# Antibody mutations against a putative Se/S carrier protein

Our target was the putative Se/S carrier protein-like domain-containing protein from Anaerococcus.

Target (residues unprefixed): MIVITFDTTTDAMMMELFAKANDFPGQLIPIPNFLSASCGLAFKSTLEEDQAKTRLADKQINYAKIYKIEEEKKIPKAKK

Starting Fv (heavy H:, light L:, each numbered sequentially): VH: QVQLVQSGAEVKKPGASVKVSCKASGYTSTLRHISWVRQAPGQGLEWMGVIVGNGRTLYAQKLQGRVTMTTDTSTSTAYMELRSLRSDDTAVYYCARETKRGFDVWGQGTTVTVSS VL: DIQMTQSPSSLSASVGDRVTITCRASEDIFSALSWYQQKPGKAPKLLIYAADKLQTGVPSRFSGSGSGTDFTLTISSLQPEDFATYYCQQLLSGFTFGQGTKLEIK

Every structure and outcome here was computed, and no affinity was measured.

## 1. L:G94->L

We began with L:G94->L in CDR-L3, where glycine grazed the target's helical M13. The predicted grip stayed as it was. Leucine also only grazed M13, so its bulk apparently added little, and the starting design remained our template.

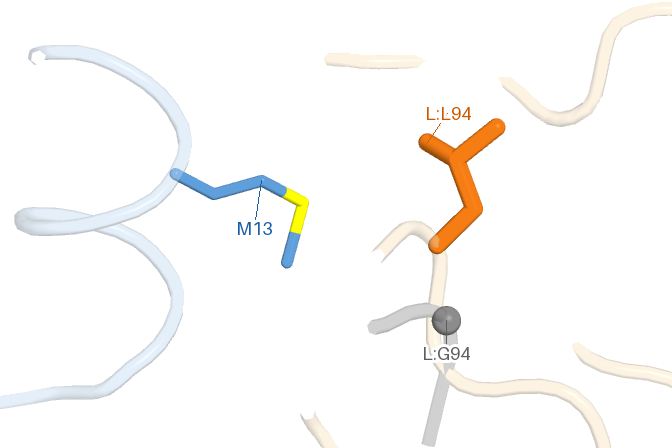
L:G94->L beside M13, with the old side chain gray, the new one orange and target residues blue. The close-ups each come from a single predicted structure, whose polar contacts are dashed; only those that persist from model to model count as bonds in the text.

## 2. H:V52->H, H:N54->A, H:L58->Y, L:F95->M

In CDR-H2, H:V52 had packed against M14, H:N54 had hydrogen-bonded to Q60's backbone, and H:L58 had touched M13. L:F95 had rested on T9 and M13. Replacing them was predicted to make a far poorer binder. No reliable pose emerged. Larger rings may have crowded the methionines, but we could not single out a mutation.

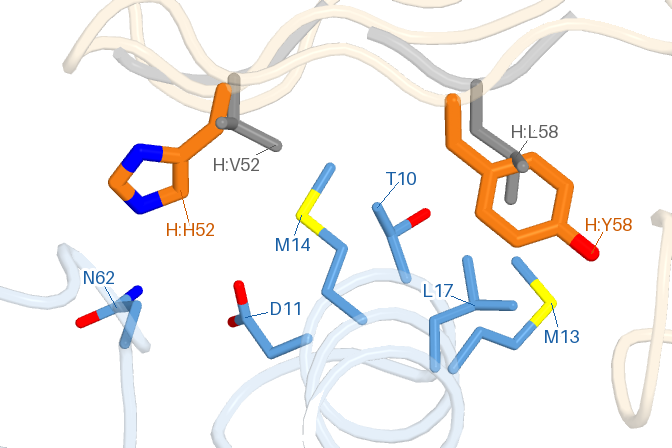
H:V52->H and H:L58->Y near M13, M14 and L17.

## 3. H:E98->I, L:S93->D, L:G94->S, L:F95->R

H:E98, in CDR-H3, had hydrogen-bonded to the backbone of T9 and T10 and to T10's side chain. L:S93 and L:G94 had brushed M13, which L:F95 packed against. One would expect this mutant to bind far more weakly. Its placement was uncertain. Isoleucine's side chain cannot hydrogen-bond, and arginine put charge beside a methionine, so either might have contributed.

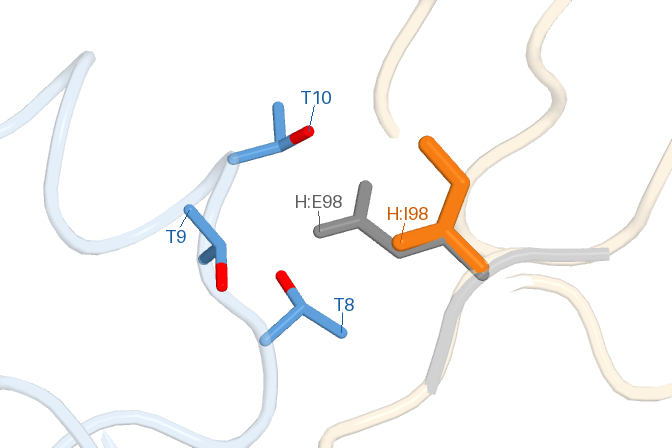
H:E98->I near T8, T9 and T10, overlaid on the template's pose.

## 4. H:T57->P, L:F95->W

Here H:T57 had scarcely reached M14, while L:F95 lay against T9 and M13. Modeling suggested a large loss of affinity, with no dependable pose. Proline might have distorted CDR-H2, or tryptophan might have outgrown the phenylalanine's space.

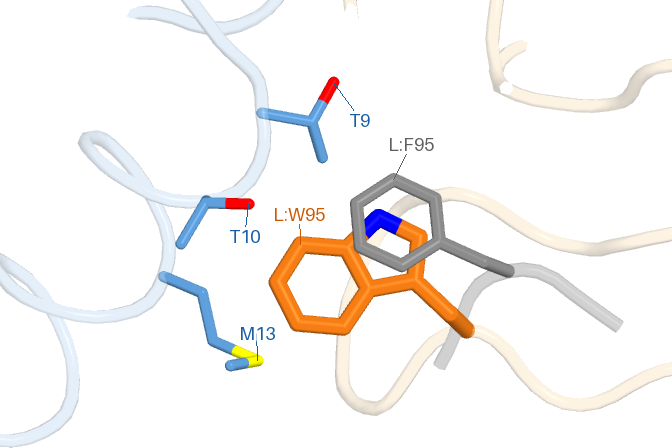
L:F95->W near T9, T10 and M13.

## 5. H:R56->K

This arginine had packed against M14. With lysine introduced, predicted binding was essentially unchanged. H:K56 touched M14 and Q60 and hydrogen-bonded to K59's backbone. Both residues offer a long hydrocarbon stem with a positive tip, which probably made them interchangeable.

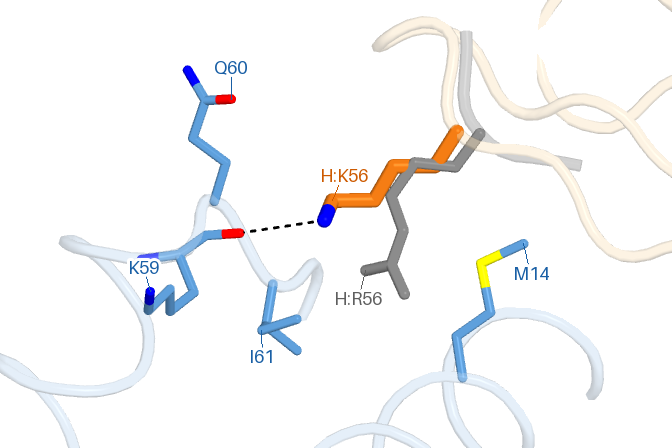
H:R56->K among M14, K59 and Q60.

## 6. H:R56->Y, L:F30->W, L:S31->H, L:F95->D

H:R56 had leaned on M14, L:F30 on P30, and L:F95 on T9 and M13, while L:S31 had no steady partner. The predicted grip loosened greatly, leaving no trustworthy pose. A carboxylate replacing a hydrophobic ring was one suspect, though three enlarged side chains came with it.

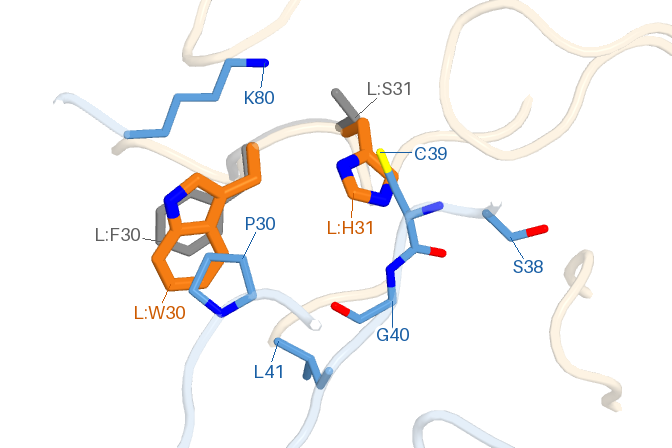
L:F30->W and L:S31->H near P30, C39 and L41, overlaid on the template's pose.

## 7. L:A32->L, L:L91->S

L:A32, in CDR-L1, had made no lasting contact, and L:L91 had just brushed T9. The pair was predicted to make a better binder and became the template.

Now L:L32 packed against C39, G40 and L41, and L:S91's backbone hydrogen-bonded to T9. H:E98 gained a hydrogen bond to T9, although L:F95 lost touch with it. Leucine plausibly covered an unused hydrophobic patch while the small serine allowed a closer approach, but neither was tested alone.

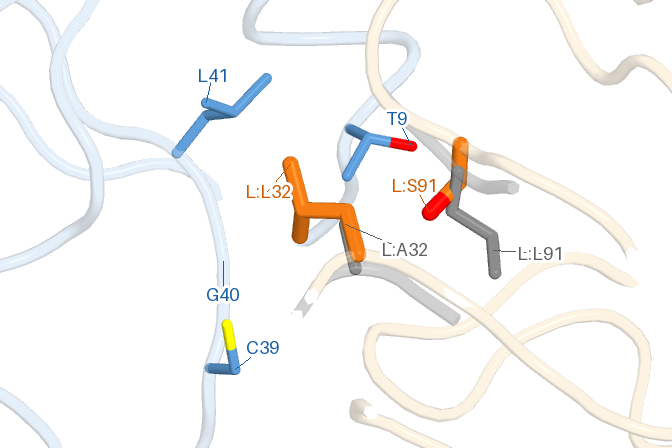
L:A32->L and L:L91->S with T9, C39, G40 and L41.

## 8. H:R32->K, L:F30->W, L:L32->F, L:S93->N

H:R32 had formed a salt bridge with D7. L:F30 had touched P30 and K79, L:L32 had covered C39 through L41, and L:S93 had skimmed M13 and K79. One would expect this mutant to bind about as tightly as the template.

Tryptophan additionally reached I29, L41 and A78, and phenylalanine reached T9. However, the salt bridge disappeared, as did L:F95's packing on M13. Gains and losses may have cancelled.

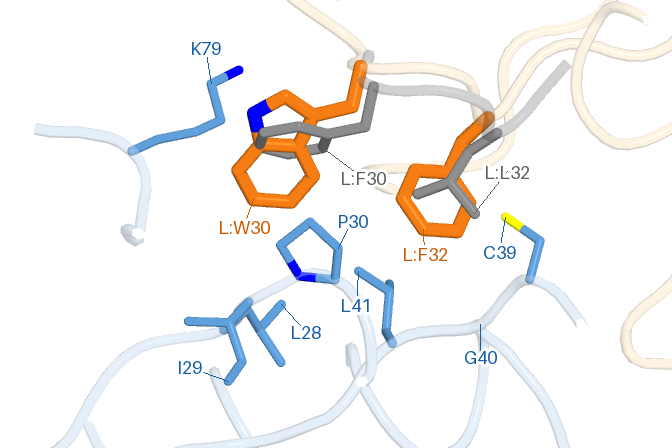
L:F30->W and L:L32->F near P30, C39, L41 and K79.

## 9. H:V52->T

This valine had packed against M14. Modeling suggested that affinity was retained. Threonine only grazed T10 and M14, and H:R32's salt bridge to D7 vanished. Threonine's valine-like shape probably eased the exchange, and that bridge looked dispensable.

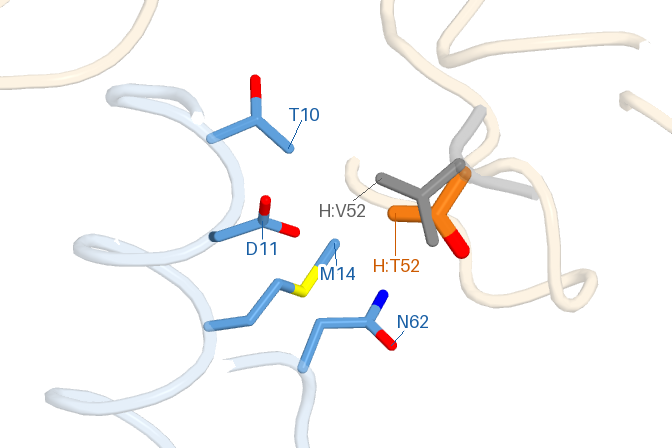
H:V52->T near T10, D11 and M14.

## 10. H:H33->T, H:E98->S, L:K53->Y, L:S91->L

H:H33, in CDR-H1, had hydrogen-bonded to T8 and D11, and H:E98 to T9 and T10. L:K53 had barely reached A37, and L:S91's backbone had bonded to T9. With these mutations, predicted binding was greatly weakened. No convincing pose remained. The shorter heavy-chain residues perhaps could not reach their partners, though the light-chain mutations may also have mattered.

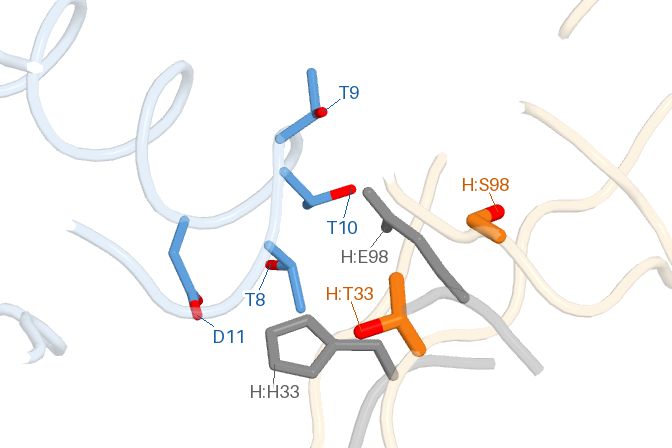
H:H33->T and H:E98->S beside T8 through D11.

## 11. H:V50->L, H:E98->Y, L:L92->M, L:S93->Y

H:V50 had packed on T10, next to H:E98's hydrogen bonds. L:L92 had touched L41 and K79, with L:S93 glancing off M13 and K79. The predicted grip loosened drastically, and the complex could not be placed reliably. We might suspect crowding around T10, along with the missing carboxylate.

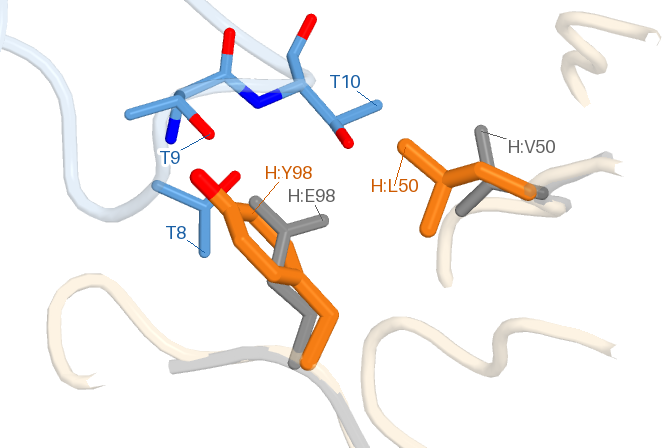
H:E98->Y and H:V50->L near T8, T9 and T10, overlaid on the template's pose.

## 12. H:V50->L

Now the valine against T10 was changed alone. This was predicted to make a poorer binder, though less drastically than mutant 11. Leucine still touched T10, but H:V52 lost its packing on M14. The longer side chain may have nudged CDR-H2 away from the helix.

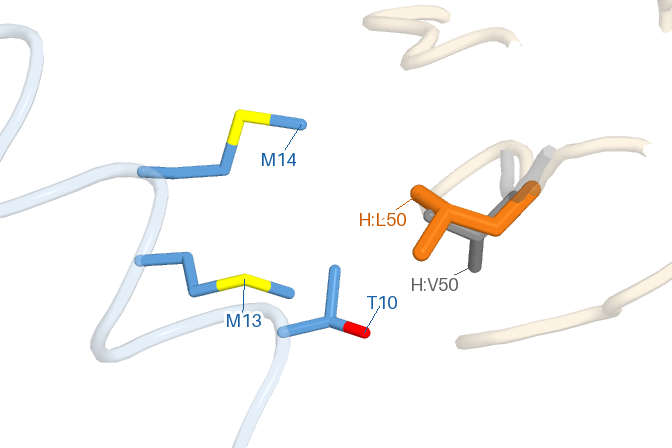
H:V50->L near T10, M13 and M14.

## 13. L:L92->A

This CDR-L3 leucine had packed against L41 and K79. One would expect the alanine mutant to bind more tightly, and it became the template.

Alanine hardly touched either residue. L:F95 exchanged M13 for T9, and H:E98 lost a hydrogen bond to T9 while keeping the one to its backbone. These contacts did not readily explain the gain; perhaps trimming relieved crowding.

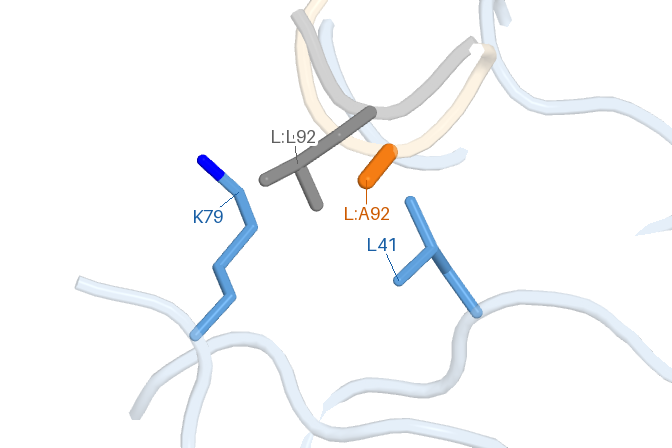
L:L92->A beside L41 and K79.

## 14. H:E98->H

The glutamate had packed on T8 and hydrogen-bonded to T9 and T10. Modeling suggested a severe loss of affinity from this mutation alone, with no credible pose.

Why so sensitive? Backbone NH groups at the start of a helix lack their usual partners and welcome a carboxylate. Glutamate probably capped this helix in a way that histidine, like isoleucine, serine and tyrosine earlier, could not.

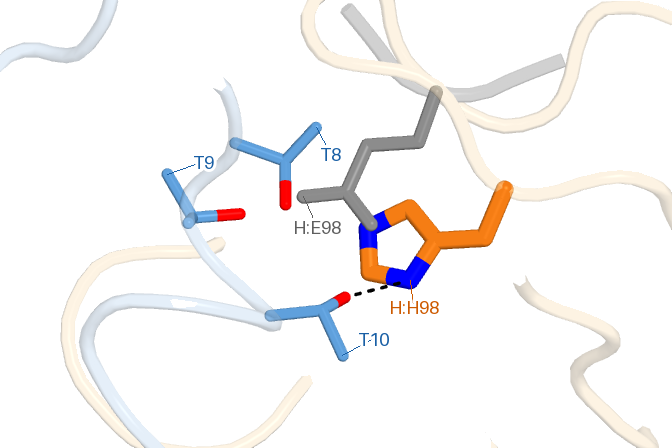
H:E98->H beside T8, T9 and T10.

## 15. H:R56->K

In this template, arginine had touched M14 and hydrogen-bonded to Q60's backbone. With lysine introduced, predicted binding again hardly changed. Lysine kept M14 and bonded to K59's backbone instead, apparently an even trade.

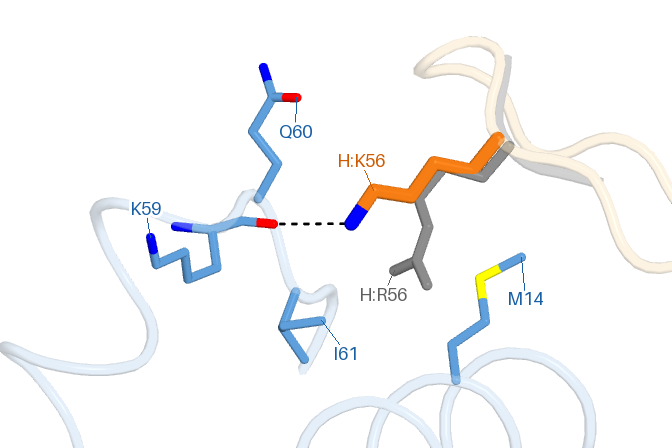
H:R56->K with M14, K59 and Q60.

## 16. H:V52->T, H:G53->N, H:R56->K, L:F30->Y

H:V52 and H:R56 had both touched M14, with the arginine also bonding to Q60's backbone. H:G53 had lacked a steady partner, and L:F30 had rested on P30 and K79. The predicted grip tightened, and all four mutations entered the template.

H:N53 formed a new hydrogen bond to N62. H:T52 and H:K56 packed on M14, the lysine also on Q60, and L:Y30 kept the phenylalanine's partners. Since threonine and lysine had each been neutral alone, asparagine offered a plausible explanation, but tyrosine or the combination could have been responsible.

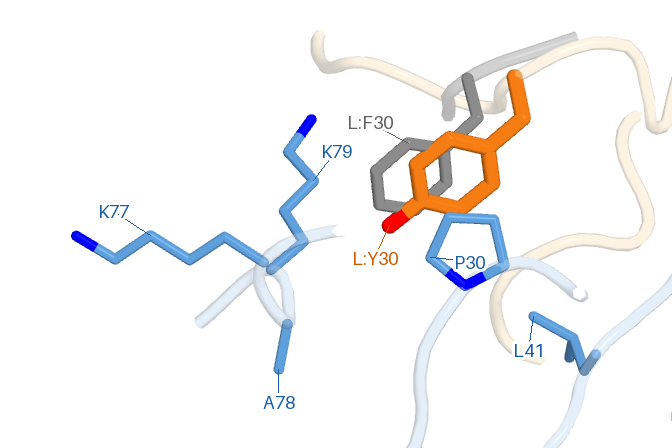
L:F30->Y near P30, L41 and K79.

## 17. H:R32->H, H:K100->S

By now H:R32 had no steady contact, while H:K100, in CDR-H3, packed against D7 and formed a salt bridge with it. The pair was predicted to leave binding about the same. Histidine found no lasting partner, and serine touched S38 instead of D7, suggesting that the charge pairing contributed little.

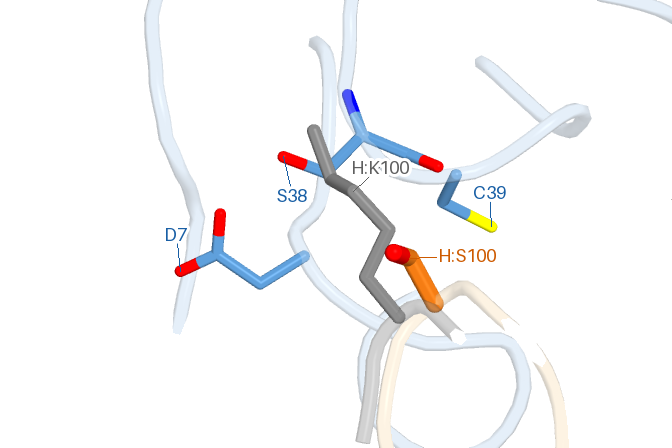
H:K100->S near D7, S38 and C39.

## 18. H:K100->S

Here the lysine paired with D7 was replaced alone. One would expect this mutant to bind about as tightly as the template. Serine merely skimmed D7 and T8. Perhaps the bridge had barely repaid the cost of stripping water from its charges.

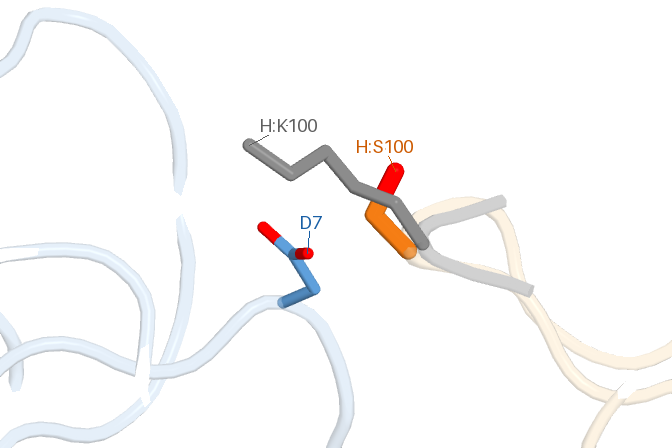
H:K100->S beside D7.

## What this target wants

The best design was mutant 16, which carried forward the mutations of mutants 7 and 13. It was predicted to bind far better than the start, with a confidently modeled interface.

Final Fv: VH: QVQLVQSGAEVKKPGASVKVSCKASGYTSTLRHISWVRQAPGQGLEWMGVITNNGKTLYAQKLQGRVTMTTDTSTSTAYMELRSLRSDDTAVYYCARETKRGFDVWGQGTTVTVSS VL: DIQMTQSPSSLSASVGDRVTITCRASEDIYSLLSWYQQKPGKAPKLLIYAADKLQTGVPSRFSGSGSGTDFTLTISSLQPEDFATYYCQQSASGFTFGQGTKLEIK

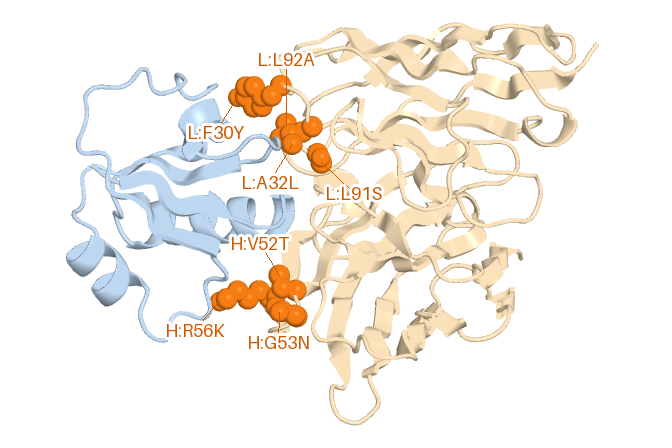
The final complex, target pale blue and binder pale orange, with side chains that differ from the start as orange spheres.

Above all, the predictions favored glutamate at H:98, hydrogen-bonding to the helix at T9 and T10. Beside it, they favored compact valine at H:50 over leucine. H:H33, against T8, T10 and D11, and L:F95, against T9, also seemed worth keeping, although they were replaced only alongside other mutations.

In the light chain, the favored combination placed hydrophobic L:L32 over C39 through L41, an aromatic at L:30 against P30, and small residues at L:91 and L:92. In CDR-H2, it placed valine or threonine at H:52 and lysine or arginine at H:56 against M14, with H:N53 and H:N54 hydrogen-bonding to N62 and Q60.

Salt bridges to D7 appeared optional, and extra contacts did not reliably improve predicted binding. The clearest things to avoid were removing the H:98 carboxylate and adding bulk beside T10.